Recognition of Bacillus subtilis YfhJ by an antibody Fv

A surface that mixes hydrophobic and charged side chains poses a double problem: a binder must shield the nonpolar groups from water while compensating any charges it buries with them. A largely helical site on YfhJ, an uncharacterized protein from Bacillus subtilis, is such a surface. All structures here, and all verdicts on whether a mutation helps, harms or preserves binding, are computed rather than measured.

Target sequence: MNMYIEKLTNLLLEKNEMISYIQAKTWVELLWSDFEATYAKAGHAYQGEKMTEKIVTQWIENYGGQLHLFQSSRNDVNDYLNQSRGLLH

Starting antibody, numbered sequentially along each chain: VH: QVQLQQSGPRLVRPSQTLSLTCAISGDLVFIGFYFLSWIRQSPSRGLEWLGRTLSVSSELDDYAVSVKSRITVNPDTSRNQFTLQLNSVTPEDTALYYCAREGSETDSDDLYFEYWGQGTLVTVSS VL: QSALTQPASVSGSPGQSITISCTGTSSDDVNFDYVSWYQQHPDKAPKVLLYEVSKRASGVSSRFSGSKSGNTASLTISGLQAEDQADYHCSSLASDPIIVFGGGTKLTVL

Predicted complex (target, then binder):
Amino acid sequence: MNMYIEKLTNLLLEKNEMISYIQAKTWVELLWSDFEATYAKAGHAYQGEKMTEKIVTQWIENYGGQLHLFQSSRNDVNDYLNQSRGLLH
Amino acid sequence: QVQLQQSGPRLVRPSQTLSLTCAISGDLVFIGFYFLSWIRQSPSRGLEWLGRTLSVSSELDDYAVSVKSRITVNPDTSRNQFTLQLNSVTPEDTALYYCAREGSETDSDDLYFEYWGQGTLVTVSS
Amino acid sequence: QSALTQPASVSGSPGQSITISCTGTSSDDVNFDYVSWYQQHPDKAPKVLLYEVSKRASGVSSRFSGSKSGNTASLTISGLQAEDQADYHCSSLASDPIIVFGGGTKLTVL
């Protein structure tokens, strides 16, 4: 778990220069748990940490560079975005 | 608010490929993970789920057995779209096609179709 | 051929309560914890009423309620109104995360 989170955090920091390490790590942890919850609710068996890493990597490659520009109606993402914007200053 | 807008041809000849596109708009369509589905409706069969793809990966697709050999559903994250391709169509594929997104605005864990496209009536005929 | 069977039609008078059933062939084939119900008016996309058996979607009247027993889920509409005249569809997860719909029920309000 910690090895995958650190690897993905560093990947997100490579894609987005507008966020801090703490912000990137928090986003990676949210994305990781969101994928696993979504996939389990859809009735799929857990596929292991390598599958989750692959999917979160694809998310980061597609959206990571614009992450600081997003606003969300989801409470957990809104709370994170507000805290992250404060940390950038 | 999430909105789904469909596009694609309304007439397809037998043996050809049916291709439809669903464009997703609204706040934060990119945050998190969700499934994107194609569902069709005809008077004789009612609503029929065809398949789904995860918002950022085509590797986790699920397809209905009835179309599994002929169908592909793919995300196009660069355009905020996803597509349906149904190969080798016959007149039995004539239906009203919908795209739909699973879940609610507030929780990706919800397992129902909250958002639907406007529908595209596709006729398969010579 | 659907794993979920609904009556083709039901009818009721304004003010009455009606119930629409959604029956599976076996609990192993359909996960009845995830039954959803949709209302569809003519020329409109379906609109979700209930999910996870009995949870109402946002803005849905408390006149719509759901329950399950064994391999049957039920949608109950109390205080029937003219605008409730529509098609009603159930759906759920089935084996190997297949999403299935019932055949649909046409509700007529007399």

At the outset, heavy-chain Phe33 in CDR-H1 lies against target Leu31, Asp34, Phe35, Ile55, Val56 and Trp59. CDR-H2 covers an overlapping patch that includes target Tyr39, while CDR-H3 reaches target Lys41 and CDR-L3 meets target His44. Each variant is built on, and compared with, the best design so far, called the reference.

The first variant combines heavy-chain p.Leu28Gln, p.Phe33Arg and p.Leu111Trp, and is predicted to bind more weakly. Beforehand, the CDR-H1 leucine rests on target Gln71 and Ser72, and the CDR-H3 leucine on target Lys41. The new complex cannot be placed reliably, so its contacts are unknown. A charged arginine plausibly suits the phenylalanine's nonpolar surroundings poorly.

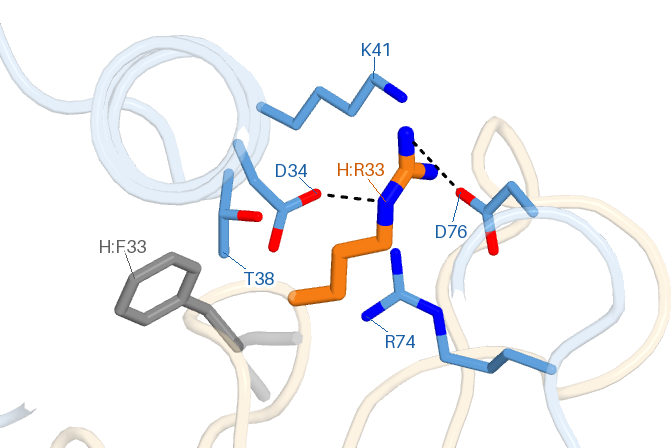
Heavy-chain p.Phe33Arg, with the old side chain gray, the new one orange, and target Asp34, Thr38 and Lys41 blue. Only one of the repeated predictions is pictured each time, with dashes for its possible hydrogen bonds; the discussion ignores those that don't recur across predictions.

Heavy-chain p.Thr106Arg and p.Ser108Gly, both in CDR-H3, give slightly tighter predicted binding and are carried forward. The threonine grazes target Arg74, whereas the arginine grazes target Tyr80 and Gln83. Glycine gives up the serine's hydrogen bond to target Asp34. These contacts do not explain the small gain.

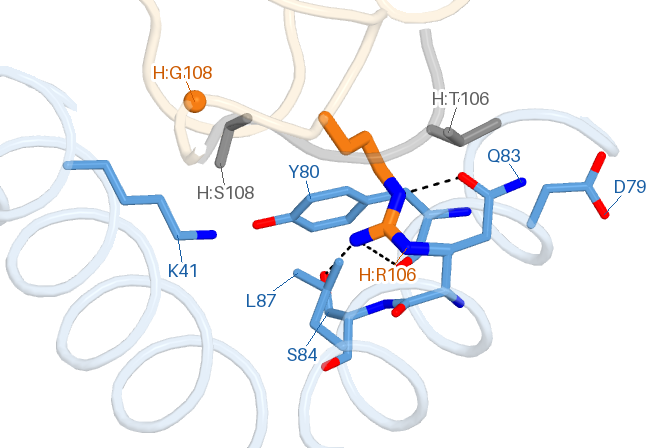
Heavy-chain p.Thr106Arg and p.Ser108Gly with target Lys41, Asp79, Tyr80 and Gln83.

With heavy-chain p.Leu28Phe, p.Phe30Gly and p.Leu60Ile, the antibody is predicted to bind more tightly and becomes the reference. In CDR-H1, the new phenylalanine meets target Phe70, arguably a better nonpolar partner than target Asp76, which the leucine touches in the preceding reference. Glycine trades ring packing on target Tyr63 for a backbone hydrogen bond to target Trp59. In CDR-H2, isoleucine keeps the leucine's contacts with target Phe35, Tyr39 and Ile55.

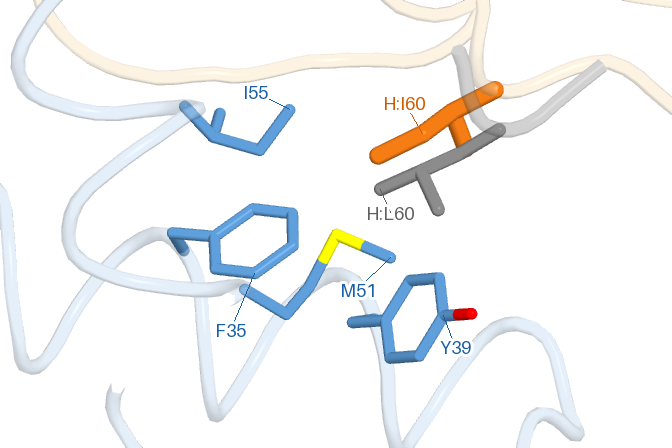
Heavy-chain p.Leu60Ile with target Phe35, Tyr39, Met51 and Ile55.

Pairing heavy-chain p.Tyr34Phe with p.Asp109Lys tightens predicted binding, and both mutations are kept. Either CDR-H1 ring only brushes target Thr38. In CDR-H3, an aspartate that hardly reaches target Lys41 becomes a lysine that forms a salt bridge with target Asp34, hydrogen-bonds to target Thr38, and packs against that threonine and target Lys41. Lysine's hydrocarbon stem and charged tip seem suited to this mixed surface, although its effect is not isolated here.

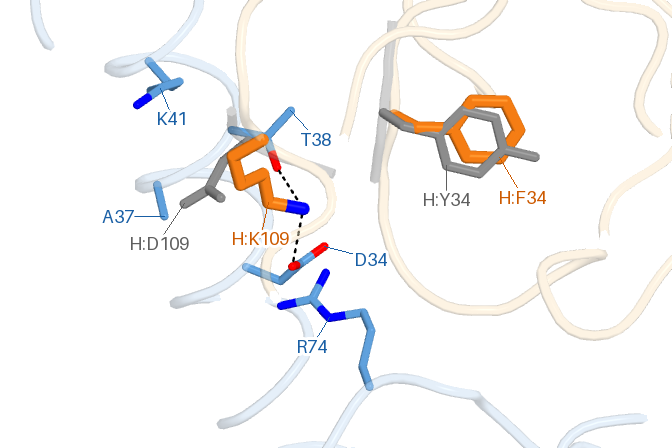
Heavy-chain p.Asp109Lys and p.Tyr34Phe with target Asp34, Thr38 and Lys41.

At the same positions, heavy-chain p.Phe34Leu and p.Lys109Gln yield a variant predicted to bind far more weakly. Leucine settles against target Arg74, and the neutral glutamine replaces the lysine's interactions with a backbone hydrogen bond to target Lys41. The antibody also shifts, losing CDR-H2 contacts with target Ile55 and Gln58, so the penalty probably extends beyond the missing charge.

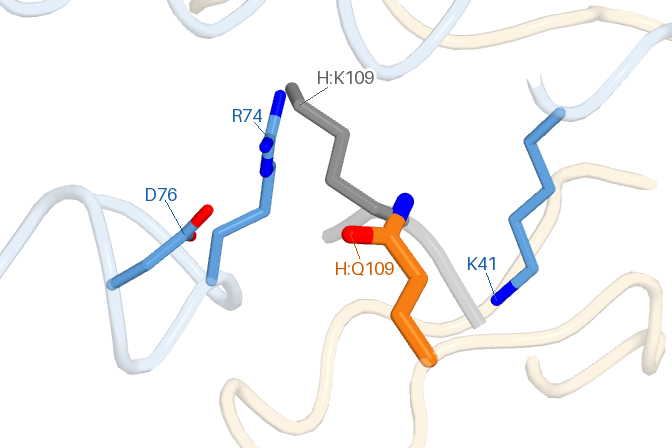
Heavy-chain p.Lys109Gln with target Lys41, Arg74 and Asp76.

A variant bearing heavy-chain p.Gly32Phe, p.Phe33Met and p.Ile60Tyr is predicted to bind more weakly. The added CDR-H1 phenylalanine reaches target Trp27, Asp34 and Val77, but the glycine's backbone hydrogen bond to target Trp59 is lost at that position. Methionine retains most of the old ring's partners, whereas tyrosine loses target Phe35 and Tyr39. The salt bridge from heavy-chain Lys109 also disappears, leaving several possible causes.

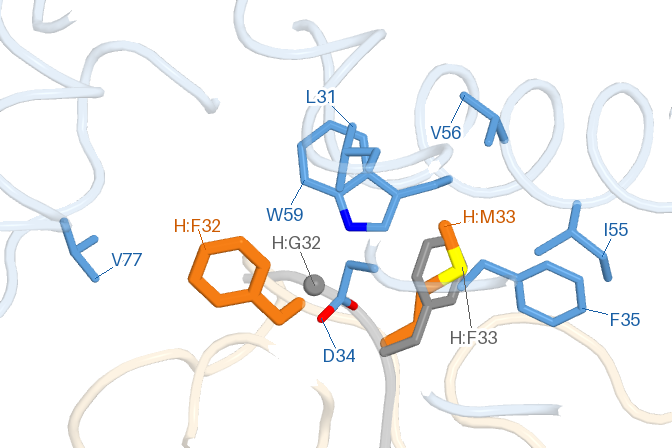
Heavy-chain p.Phe33Met and p.Gly32Phe with target Leu31, Asp34, Phe35, Trp59 and Val77.

Heavy-chain p.Phe34His and p.Ile60Val together weaken predicted binding. Histidine loses the faint contact with target Thr38. Isoleucine spans target Phe35, Tyr39, Met51 and Ile55 in this comparison, but valine reaches only the tyrosine, suggesting that it is too short for the patch.

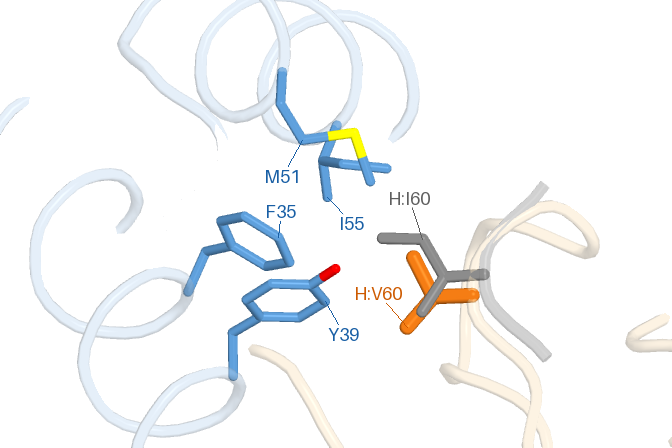
Heavy-chain p.Ile60Val with target Phe35, Tyr39, Met51 and Ile55.

Given heavy-chain p.Phe33Val, p.Val56Tyr and p.Asp107Trp, the antibody is predicted to bind far more weakly. No trustworthy arrangement of the complex emerges. The mutations remove the well-packed CDR-H1 ring, enlarge a CDR-H2 valine lying against target Trp59 and Tyr63, and replace a CDR-H3 aspartate that has no stable partner. A cavity and crowding are both conceivable.

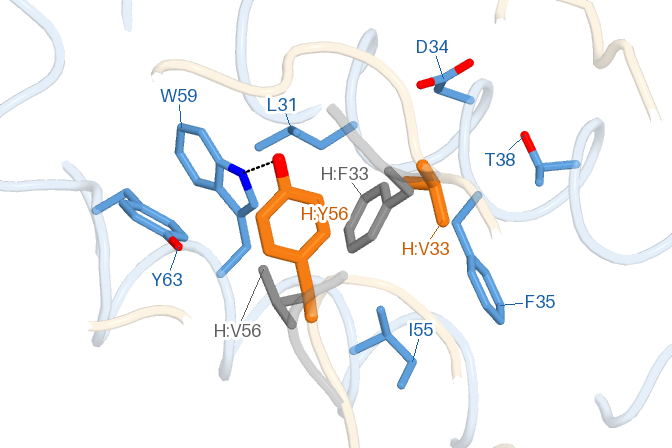
Heavy-chain p.Phe33Val and p.Val56Tyr with target Leu31, Phe35, Ile55, Trp59 and Tyr63.

Heavy-chain p.Gly103Ala, with light-chain p.Asp29Ile and p.Pro97Ala, produces a variant predicted to bind more tightly, which becomes the reference. The CDR-H3 and CDR-L1 positions make no lasting target contact before or after. In CDR-L3, alanine fits against target Gly43 and His44, where the preceding reference's proline has no steady hold. A small side chain may suit this target loop, though indirect effects of the other mutations remain possible.

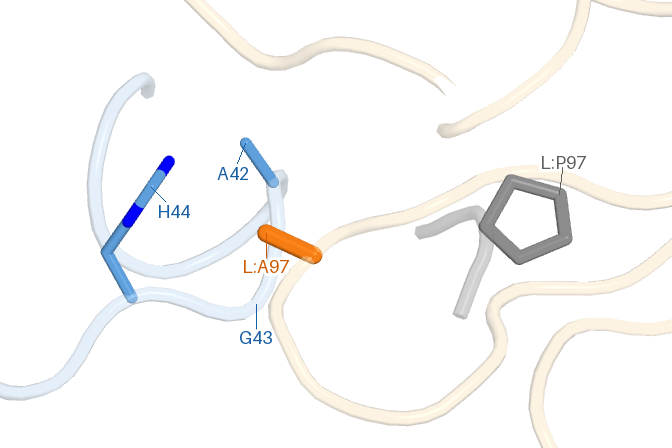
Light-chain p.Pro97Ala with target Ala42, Gly43 and His44.

Heavy-chain p.Phe28Leu, p.Lys109Asp and p.Asp110Ser leave predicted binding about the same, and the reference stands. Leucine lies against target Phe70, where the phenylalanine now only skims target Arg74 and Asp76. Serine, like its predecessor, scarcely meets target Lys41. The new aspartate exchanges the salt bridge to target Asp34 for one to target Lys41, which may compensate.

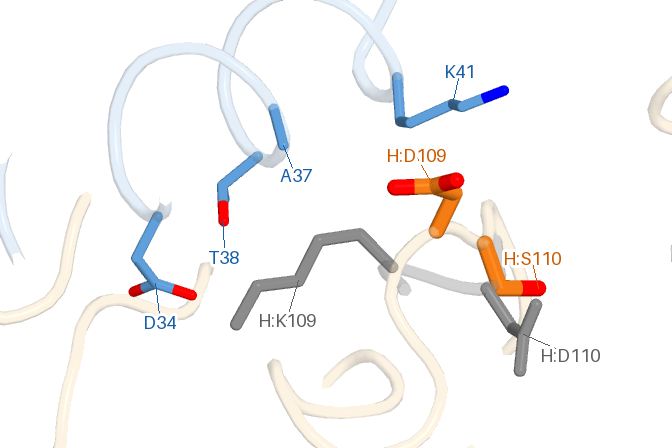
Heavy-chain p.Lys109Asp and p.Asp110Ser with target Asp34, Thr38 and Lys41.

When heavy-chain p.Gly32Ser and p.Phe33Leu accompany light-chain p.Ala97His, predicted binding is far weaker. Serine loses the backbone hydrogen bond to target Trp59, and leucine fails to reach target Leu31, Val56 and Trp59 as the ring does. Histidine preserves the alanine's contacts with target Gly43 and His44, so CDR-H1 is the likelier source of the loss.

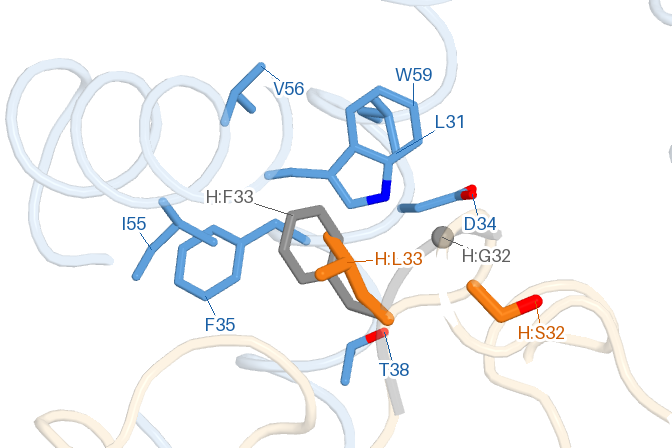
Heavy-chain p.Phe33Leu and p.Gly32Ser with target Leu31, Phe35, Val56 and Trp59.

Heavy-chain p.Arg106Thr and p.Lys109Asp, with light-chain p.Ala97Pro, restore starting residues, and the variant is predicted to bind more weakly. Threonine lacks the packing on target Asp79 that the arginine now makes, aspartate forms no salt bridge, and proline meets target His44 without target Gly43. Several modest losses may add up.

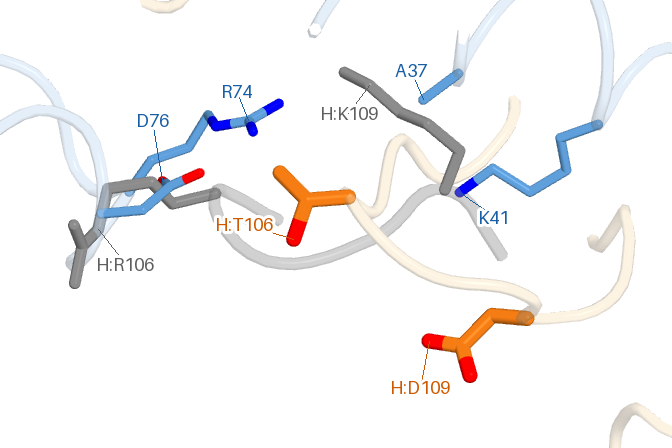
Heavy-chain p.Arg106Thr and p.Lys109Asp with target Ala37, Lys41, Arg74 and Asp76.

The variant with heavy-chain p.Glu59Asp and light-chain p.Phe32Ile and p.Tyr34Ser is predicted to bind about as tightly as the reference, and is not adopted. The shorter CDR-H2 acid keeps the salt bridge to target Lys54. The CDR-L1 mutations cost only the tyrosine's glancing contact with target Lys41, suggesting that these rings contribute little.

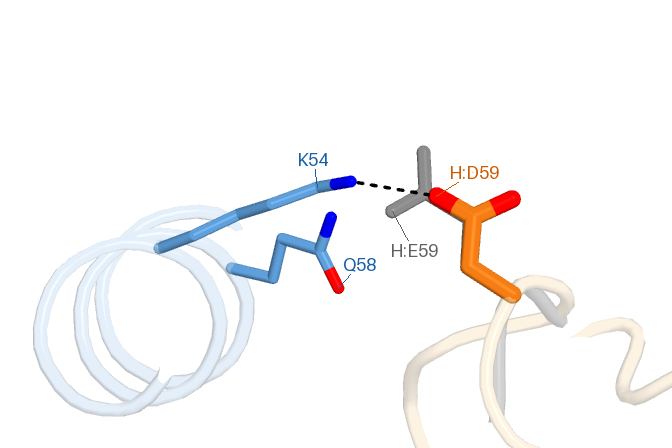
Heavy-chain p.Glu59Asp with target Lys54 and Gln58.

Introducing heavy-chain p.Val29Pro and p.Asp110Ser makes little difference to predicted binding, so neither is kept. Unlike the disengaged CDR-H1 valine, proline packs against target Tyr63 and Phe70, and its backbone hydrogen-bonds to target Arg74. Serine loses a marginal contact with target Lys41. Packing lost elsewhere, at target Thr38 and Gly43, may offset the gains.

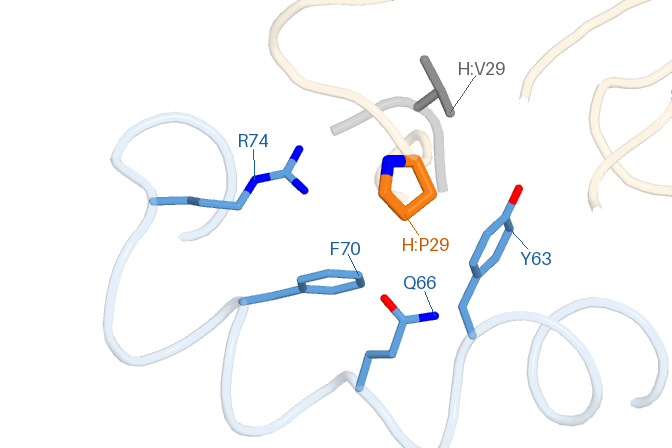
Heavy-chain p.Val29Pro with target Tyr63, Phe70 and Arg74.

With heavy-chain p.Gly30Phe, p.Arg106Thr and p.Lys109Asp, predicted binding is essentially unchanged, and the reference remains. Where glycine only approaches target Trp59 and Tyr63, phenylalanine makes a backbone hydrogen bond to the former and packs on the latter. The antibody shifts, and threonine engages target Gly86 through Leu88 instead of target Asp79. These contacts may balance the lost salt bridge to target Asp34.

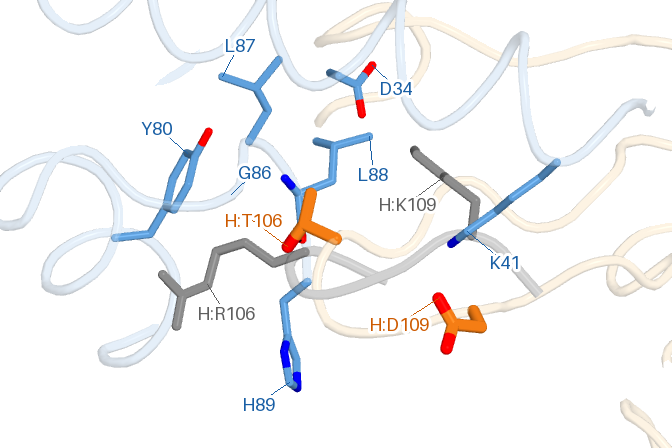
Heavy-chain p.Arg106Thr and p.Lys109Asp with target Asp34, Lys41, Gly86, Leu87 and Leu88.

Heavy-chain p.Arg106Thr and light-chain p.Ala97Pro give a variant predicted to bind slightly more weakly. In a shifted complex, threonine contacts target Asp34 and Lys41 instead of target Asp79, and proline again misses target Gly43. The earlier variant that adds only heavy-chain p.Lys109Asp to this pair fares somewhat worse, implying a modest benefit from the lysine.

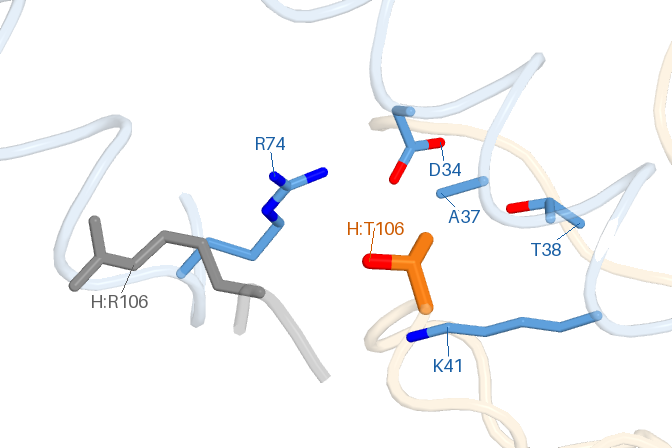
Heavy-chain p.Arg106Thr with target Asp34, Thr38 and Lys41.

The best design overall carries heavy-chain p.Leu28Phe, p.Phe30Gly, p.Tyr34Phe, p.Leu60Ile, p.Gly103Ala, p.Thr106Arg, p.Ser108Gly and p.Asp109Lys, with light-chain p.Asp29Ile and p.Pro97Ala. It is predicted to bind far more tightly than the starting antibody, and its interface is modelled with moderate confidence.

Final sequence: VH: QVQLQQSGPRLVRPSQTLSLTCAISGDFVGIGFFFLSWIRQSPSRGLEWLGRTLSVSSEIDDYAVSVKSRITVNPDTSRNQFTLQLNSVTPEDTALYYCAREASERDGKDLYFEYWGQGTLVTVSS VL: QSALTQPASVSGSPGQSITISCTGTSSDIVNFDYVSWYQQHPDKAPKVLLYEVSKRASGVSSRFSGSKSGNTASLTISGLQAEDQADYHCSSLASDAIIVFGGGTKLTVL

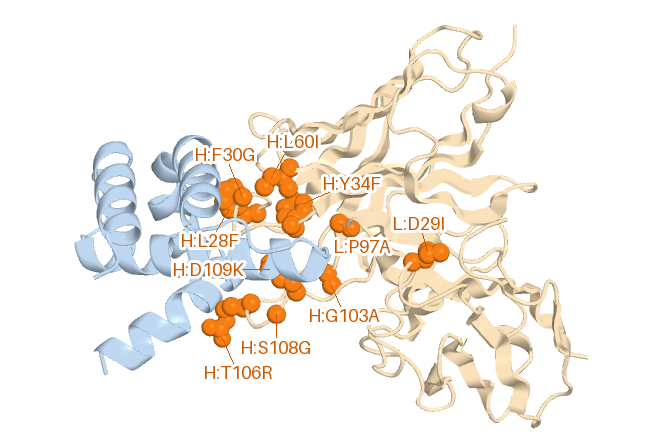
The whole final complex, with the target pale blue, the antibody pale orange, and side chains that differ from the start as orange spheres.

The predictions favor a hydrophobic core built on heavy-chain Phe33, set against target Leu31, Phe35, Ile55, Val56 and Trp59, with heavy-chain Gly32 supplying a backbone hydrogen bond and heavy-chain Ile60 covering target Phe35, Tyr39 and Ile55. Around this core, they favor an acid at heavy-chain position 59 for target Lys54 and, more tentatively, alanine at light-chain position 97. Heavy-chain Lys109 appears helpful opposite target Asp34, although aspartate can serve when other contacts compensate. The changes to avoid are replacing the central ring with a charged or aliphatic side chain, enlarging the glycine beside it, and putting valine or tyrosine at heavy-chain position 60. Each accompanies weaker predicted binding, though always alongside other mutations.